Designing a minibinder for a DUF1484 family protein

The target is a DUF1484 family protein from Enterobacterales. Its site is mostly helical, with hydrophobic side chains, small residues and several acidic groups. The binder is an 89-residue miniprotein.

Target sequence: MTDTHATPADSTITIFRDLIASLPFAQLDDIQLCDLGAIAAESVEGLCHGLHYLGDTLQNDVELPQESLSQLGACLNATAHLIPALLEMCEQAERHVRTVTTVSDAPFTTQ

Starting binder: MLKKLIKILKKLLKELKEFEASNELIKALIKIGITIFKAVIKIFESIADGDGDDDDDDVEKLFKGFKKFFKNFKKLLKRLDFILEKNKQ

A model of the two together, with the target as the first chain:
Amino acid sequence: MTDTHATPADSTITIFRDLIASLPFAQLDDIQLCDLGAIAAESVEGLCHGLHYLGDTLQNDVELPQESLSQLGACLNATAHLIPALLEMCEQAERHVRTVTTVSDAPFTTQ
Amino acid sequence: MLKKLIKILKKLLKELKEFEASNELIKALIKIGITIFKAVIKIFESIADGDGDDDDDDVEKLFKGFKKFFKNFKKLLKRLDFILEKNKQ
């Protein structure tokens, strides 16, 4: 049953996404879900803006010492683990919000 | 003005390090945030050290993006911690 985790372990960037997916989002009301989703989306945007300007910096012939390159690598690795988790929070919020489409009928179109 | 921006980032890093969480997922997310913070601070220090034309729009745009991320990330951690504390009981 519990193999030695022989899966390639190379695709670890989904670990935090999967943990987020297991959280009890059904216990949140719509206001909490919308707030959570908005904050997660804004976090991704800020991170992507930062990544964009780091990339521009590297393309402008900036030579970084090896120590700074190692830190950049750590930043990229950490970011790769974080973005899927943030996007999962957005998806879970959308999935659990109840005011958009409904399970019952749709009498709101009687106008 | 780069030194001022670096000080602000170090202050935000200290706030993240002081965030106390009981849940292991939240602790791991804090560690990821700390790793990003340290790397961003180091990159800013390299920029301040190296180019000599340091006070233009590029530096401020870089700072703005990461500052927005860290503020929102801290809010996110508070919300997740609250949800998880309710579940622990």
């Amino acid at each position: 049953m519990t193999d030695t985790h022989a899966t390639p372990a190379d695709s670890t960037i989904t670990i935090f996404r999967d943990l987020i997916a297991s959280l009890p989002f059904a216990q949140l009301d719509d206001i909490q879900l919308c707030d959570l989703g908005a904050i997660a989306a804004e976090s991704v945007e800020g991170l992507c803006h930062g990544l964009h300007y780091l990339g521009d910096t590297l393309q402008n012939d900036v030579e970084l010492p090896q120590e700074s390159l190692s830190q950049l690598g750590a930043c990229l690795n950490a970011t790769a683990h974080l973005i899927p988790a943030l996007l999962e929070m957005c998806e879970q919020a959308e999935r659990h919000v109840r005011t958009v489409t409904t399970v019952s009928d749709a009498p709101f179109t009687t106008q | 003005m780069l030194k001022k921006l670096i000080k602000i980032l170090k202050k935000l890093l200290k706030e993240l390090k002081e965030f106390e969480a009981s849940n292991e997922l939240i602790k791991a997310l804090i560690k990821i945030g700390i790793t990003i913070f340290k790397a961003v601070i180091k990159i800013f220090e390299s920029i301040a050290d190296g180019d000599g034309d340091d006070d233009d729009d590029d530096v401020e745009k870089l700072f703005k993006g990461f500052k927005k991320f860290f503020k929102n990330f801290k809010k996110l951690l508070k919300r997740l911690d609250f949800i998880l504390e309710k579940n622990k009981q």

All structures and binding outcomes here are computed, not measured. Mutations always refer to the binder, and each candidate is built on the best design so far, initially the starting binder.

1. If you try L25F, I36V, K61M and K75F, what outcome do you anticipate? Prediction: a decline in binding. Binder Leu25 originally rests against target Phe16, Leu19 and Leu23, where a rigid ring may fit less easily. The candidate cannot be placed reliably on the target, so the cause is uncertain. The starting design stays.

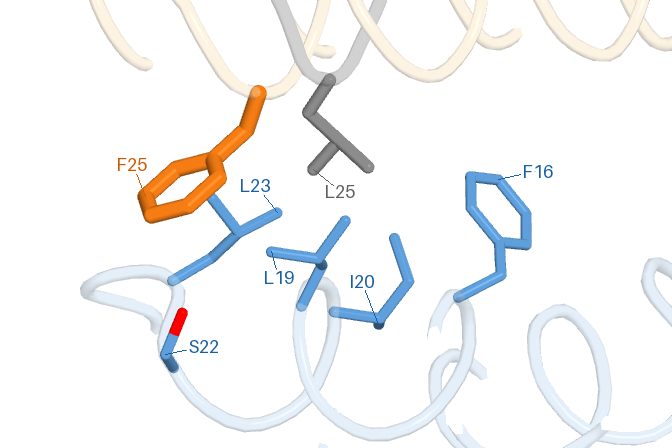
L25F near target Phe16, Leu19 and Leu23, with the old side chain gray, the new one orange and target residues blue. Dashes in these pictures mark polar contacts in a single prediction; the description keeps to bonds found in a majority of the models.

2. How does a candidate with I32Y, T35V, G65Q and F69H compare with the starting design? Prediction: it probably underperforms and is dropped. Binder Ile32 and Phe69 both meet target Leu82, while binder Gly65 lies near target Gly46 and Gly50. Added polarity or crowding could hurt here, but no dependable complex emerges to show it.

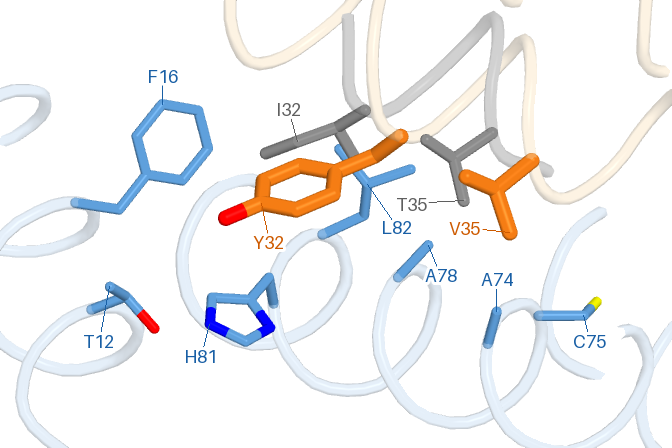
I32Y and T35V near target Phe16, Ala74, Ala78 and Leu82.

3. Which way does binding move with A39V, K42I, K61Q and I83M? Prediction: downward, so the starting design remains. Isoleucine cannot keep the salt bridge from binder Lys42 to target Glu67, and valine may crowd target Gln71 and Cys75. With the candidate's placement uncertain, neither is an established cause.

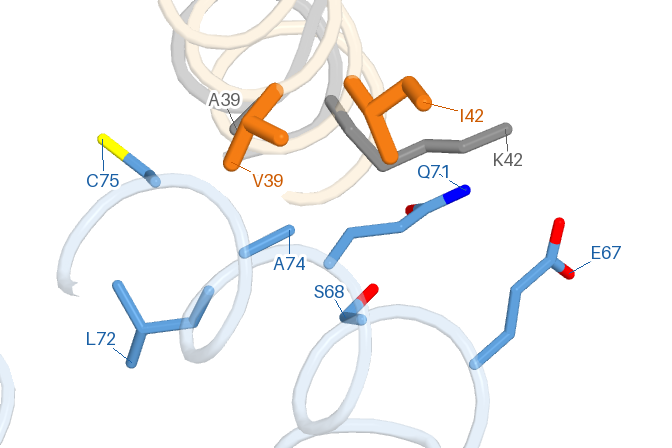
A39V and K42I near target Glu67, Gln71 and Cys75.

4. What would you expect from I32L, L62M and L76W? Prediction: a large improvement in binding. Binder Leu76 touches target Leu36, Ile39 and Met89; tryptophan keeps these and adds Ile20, Ala40 and Leu86, suggesting that its broad ring fills a hydrophobic hollow. Binder Leu32 gains target His81, while binder Met62 keeps target Tyr53 and Leu54 but loses Gly50. The mutations share the credit, and all carry forward.

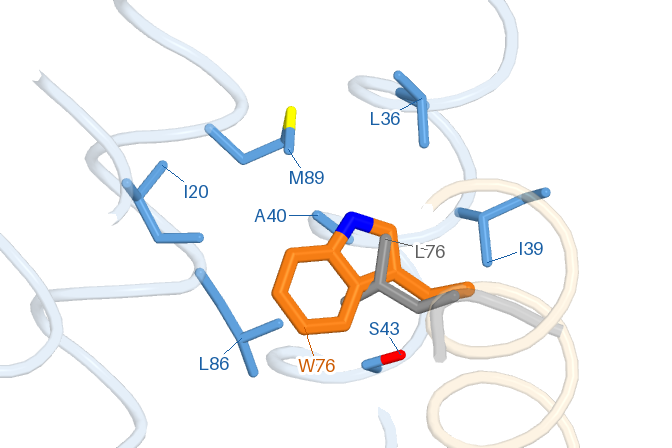
L76W among target Ile20, Leu36, Ile39, Ala40, Leu86 and Met89.

5. How do S46N, M62L and L84F fare against the best design so far? Prediction: the candidate probably falls far short and is discarded. Binder Asn46 keeps the hydrogen bond to target Ser68, but binder positions 62 and 76 lose target Leu54 and Leu36, respectively. Leucine at 62 reaches Leu54 in the starting design, so the combination may be what disturbs packing.

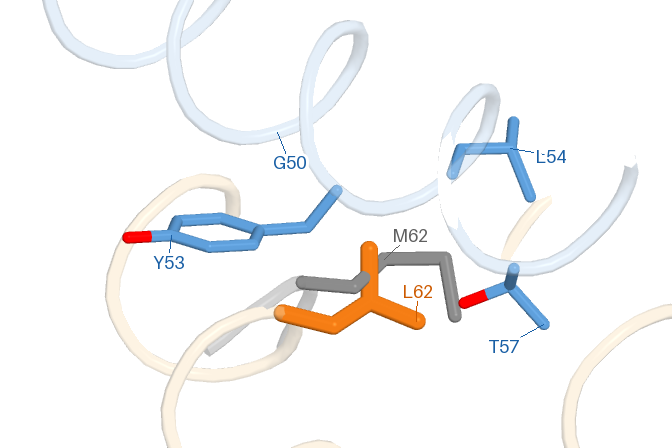
M62L near target Gly50, Tyr53 and Leu54.

6. In which direction do L32F, D58V and F66L shift binding? Prediction: sharply downward, so none is kept. Binder Phe66 covers target Leu47, Gly50 and Leu51, and binder Leu32 fits among target Phe16, Ala78, His81 and Leu82. Shrinking one and enlarging the other may spoil the fit, though the new arrangement is unresolved.

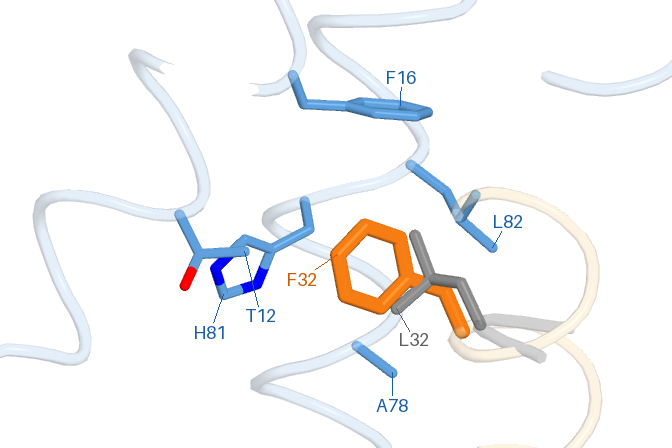
L32F near target Phe16, Ala78, His81 and Leu82.

7. If you try D58N, F69V and N72R, what happens to binding? Prediction: a large decline, and the candidate is set aside. Binder Phe69 spans target Ser43, Gly46, Leu47 and Leu82. Valine is probably too short to cover that surface, but there is no trustworthy model of its contacts.

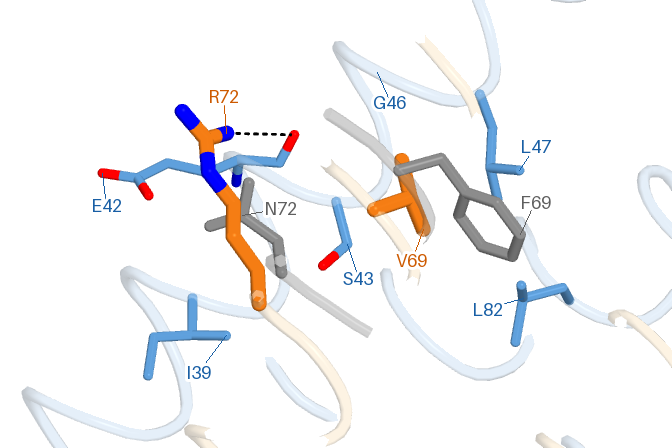
F69V and N72R near target Glu42, Ser43, Gly46 and Leu82.

8. How does a candidate with F66I, F69L and N87L measure up? Prediction: it probably does far worse than the best design so far, which stays. Target Gly46 and Gly50 lack side chains, leaving room for the binder's phenylalanine rings. Smaller, branched replacements may leave gaps, although their positions cannot be modelled reliably.

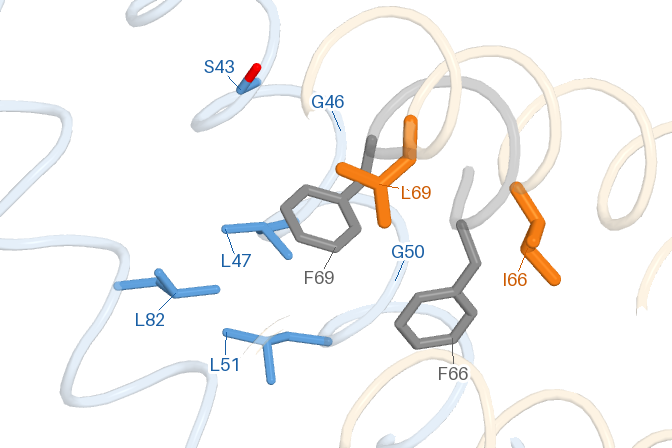
F69L and F66I near target Gly46, Leu47, Gly50 and Leu51.

9. Which way does binding go with K42Y, F69M and I83L? Prediction: steeply downward, so these are dropped too. No convincing bound arrangement appears. Methionine is hydrophobic but lacks the flat face that binder Phe69 offers target Gly46 and Leu47. Shape may therefore matter, though the other mutations could contribute.

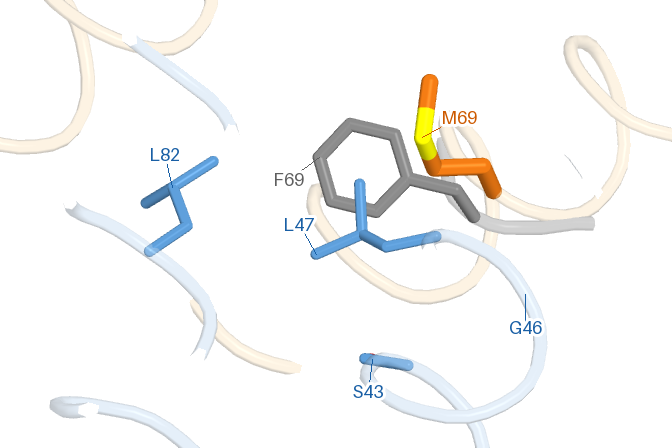
F69M near target Ser43, Gly46, Leu47 and Leu82.

10. What outcome do you anticipate from D58I, K68R and N72A? Prediction: an improvement in binding. Replacing binder Asp58 removes a negative charge beside target Asp56 and adds packing against target Tyr53. Binder Arg68 keeps lysine's salt bridge to target Glu45, adds one to Glu42 and hydrogen-bonds to His49. Binder Ala72 gains a backbone hydrogen bond with target Ser43. Better charge matching plausibly helps, and all three carry forward.

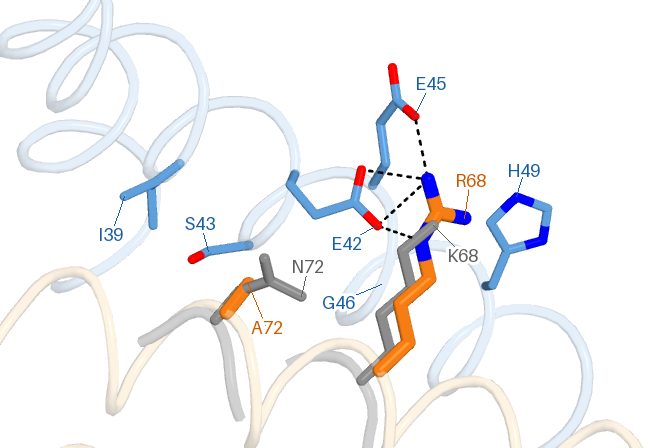
K68R and N72A near target Glu42, Ser43, Glu45 and His49.

11. How do A39G, K42A, A48Y and G50Q compare with the best design so far? Prediction: the candidate probably outperforms it. Binder Gln50 gains a hydrogen bond to the backbone of target Glu63, and binder Ile43 now reaches target Leu64. The smaller binder residues at 39 and 42 may let the helix settle near target Gln71, although Gly39 only grazes the surface. Binder Tyr48 makes no lasting contact. All four carry forward.

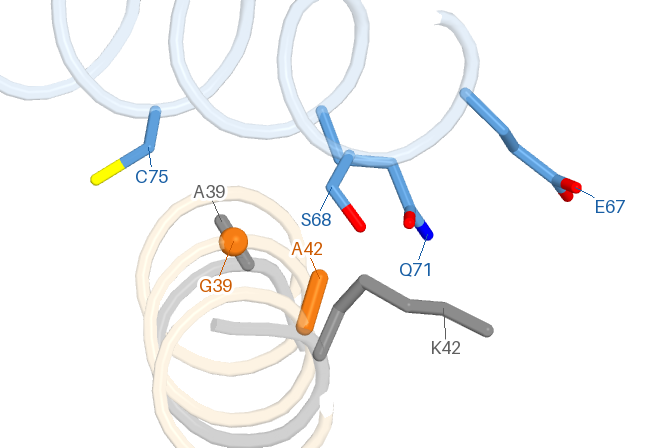
K42A and A39G near target Ser68, Gln71 and Cys75.

12. In which direction do L29V, I36A and L80P move binding? Prediction: far downward, and none is kept. Beforehand, binder Leu29 meets target Phe16, binder Ile36 meets target Cys75 and Ala78, and binder Leu80 meets target Met89. Shorter side chains may lose this packing and proline may disrupt the helix, but the resulting complex is too uncertain to tell.

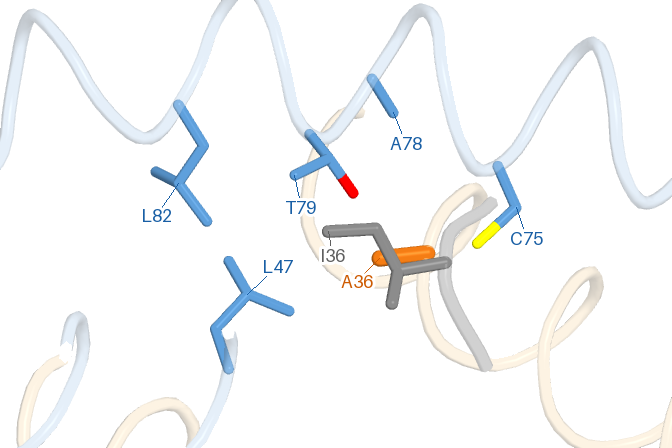
I36A, laid onto the earlier design's pose, near target Cys75, Ala78 and Thr79.

13. What would you expect from L25A, I47T, F66V and F69A? Prediction: a large decline in binding, so the candidate is discarded. Every mutation removes hydrophobic bulk, including the binder rings over target Gly46, Leu47 and Gly50. Lost packing is a reasonable inference, with no reliable placement to confirm it.

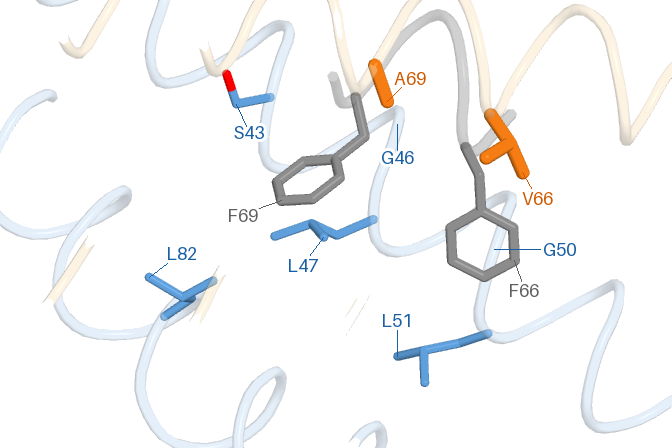
F69A and F66V near target Gly46, Leu47, Gly50 and Leu82.

14. How do A28I, I43V and K75R fare against the best design so far? Prediction: the candidate probably matches it and is not adopted. Binder Ile28 and Arg75 keep their predecessors' partners, target Phe16 and Ile39. Binder Val43 loses target Leu64, and binder Leu25 and Leu29 leave target Phe16, while binder Trp76 regains target Leu36. These shifts may offset one another.

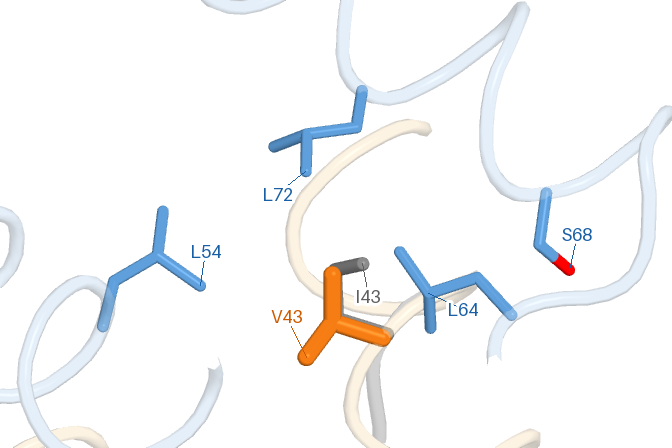
I43V near target Leu54, Leu64 and Leu72.

15. Which way does binding move with L25V, I47L and N87L? Prediction: no clear change, so the best design so far stays. Binder Val25 keeps target Leu19 but loses Phe16. Binder Leu47 adds target Val62, and binder Leu87 rests against target Gln27. The added contacts at the edges bring no evident net benefit.

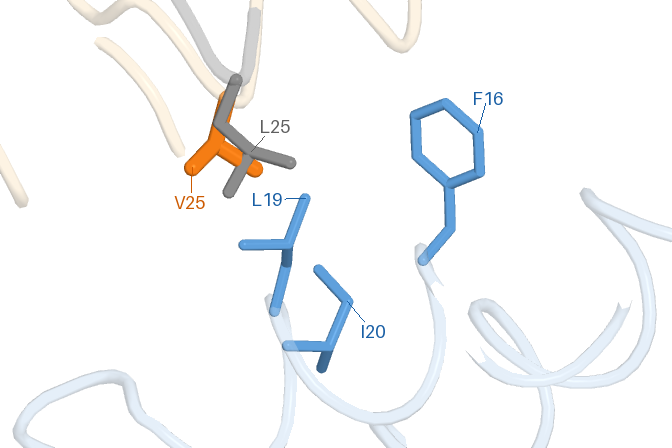
L25V near target Phe16, Leu19 and Ile20.

16. If you try L25V, L29R, I58F and K61E, what do you anticipate? Prediction: a decline in binding, and none is kept. Binder Val25 again loses target Phe16, a loss tolerated in candidate 15. The other mutated positions keep their partners, and binder Glu61 adds a hydrogen bond to target His49, so contacts explain little. Placing charged binder Arg29 against target Phe16 may be costly.

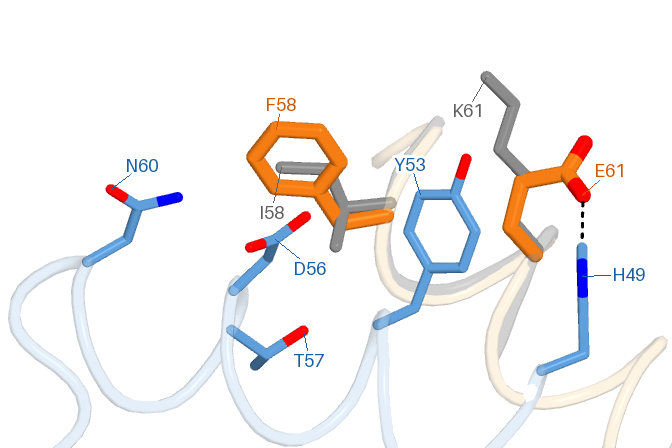
I58F and K61E near target His49, Tyr53 and Asp56.

17. How do K31E, I43V and S46E compare with the best design so far? Prediction: the candidate probably performs about equally and is not adopted. Binder Glu46 trades serine's hydrogen bond to target Ser68 for packing against target Leu64 and Pro65, perhaps compensating as binder Val43 loses Leu64. Binder position 31 has no steady contact either way.

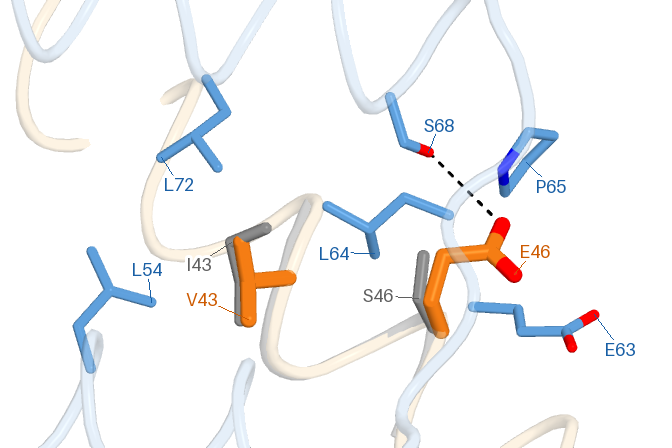
I43V and S46E near target Leu64, Pro65, Ser68 and Leu72.

The best design overall is candidate 11, predicted to bind far better than the start. It combines I32L, L62M and L76W with D58I, K68R and N72A, then A39G, K42A, A48Y and G50Q.

Final binder: MLKKLIKILKKLLKELKEFEASNELIKALIKLGITIFKGVIAIFESIYDQDGDDDDDIVEKMFKGFKRFFKAFKKWLKRLDFILEKNKQ

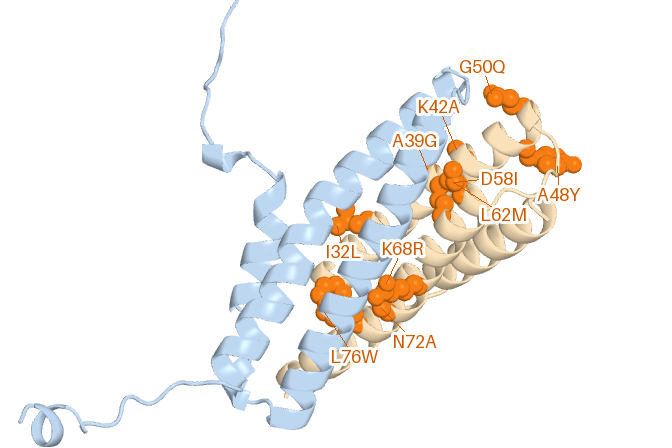
The final complex, with the target pale blue, the binder pale orange and side chains that differ from the start as orange spheres.

What does this target want? Because mutations come in groups, preferences at single positions are inferences. The predictions favor a hydrophobic face on the binder's second and third helices. On the binder, Phe66 and Phe69 cover the target's Gly46 to Leu51 stretch, Trp76 fills the space by target Ile20, Leu86 and Met89, and Leu32 and Ile36 lie against target Ala78. Binder Ile58 and Met62 supply nonpolar contact with target Tyr53.

Around that core, the predictions favor binder Arg68 facing target Glu42 and Glu45, small residues at binder positions 39, 42 and 72, and a hydrogen-bonding side chain at binder position 50. Binder positions 25, 43 and 47 appear to tolerate similar aliphatic residues. The predictions argue against replacing either central phenylalanine, putting proline in a contact helix, or leaving a negative charge beside target Asp56.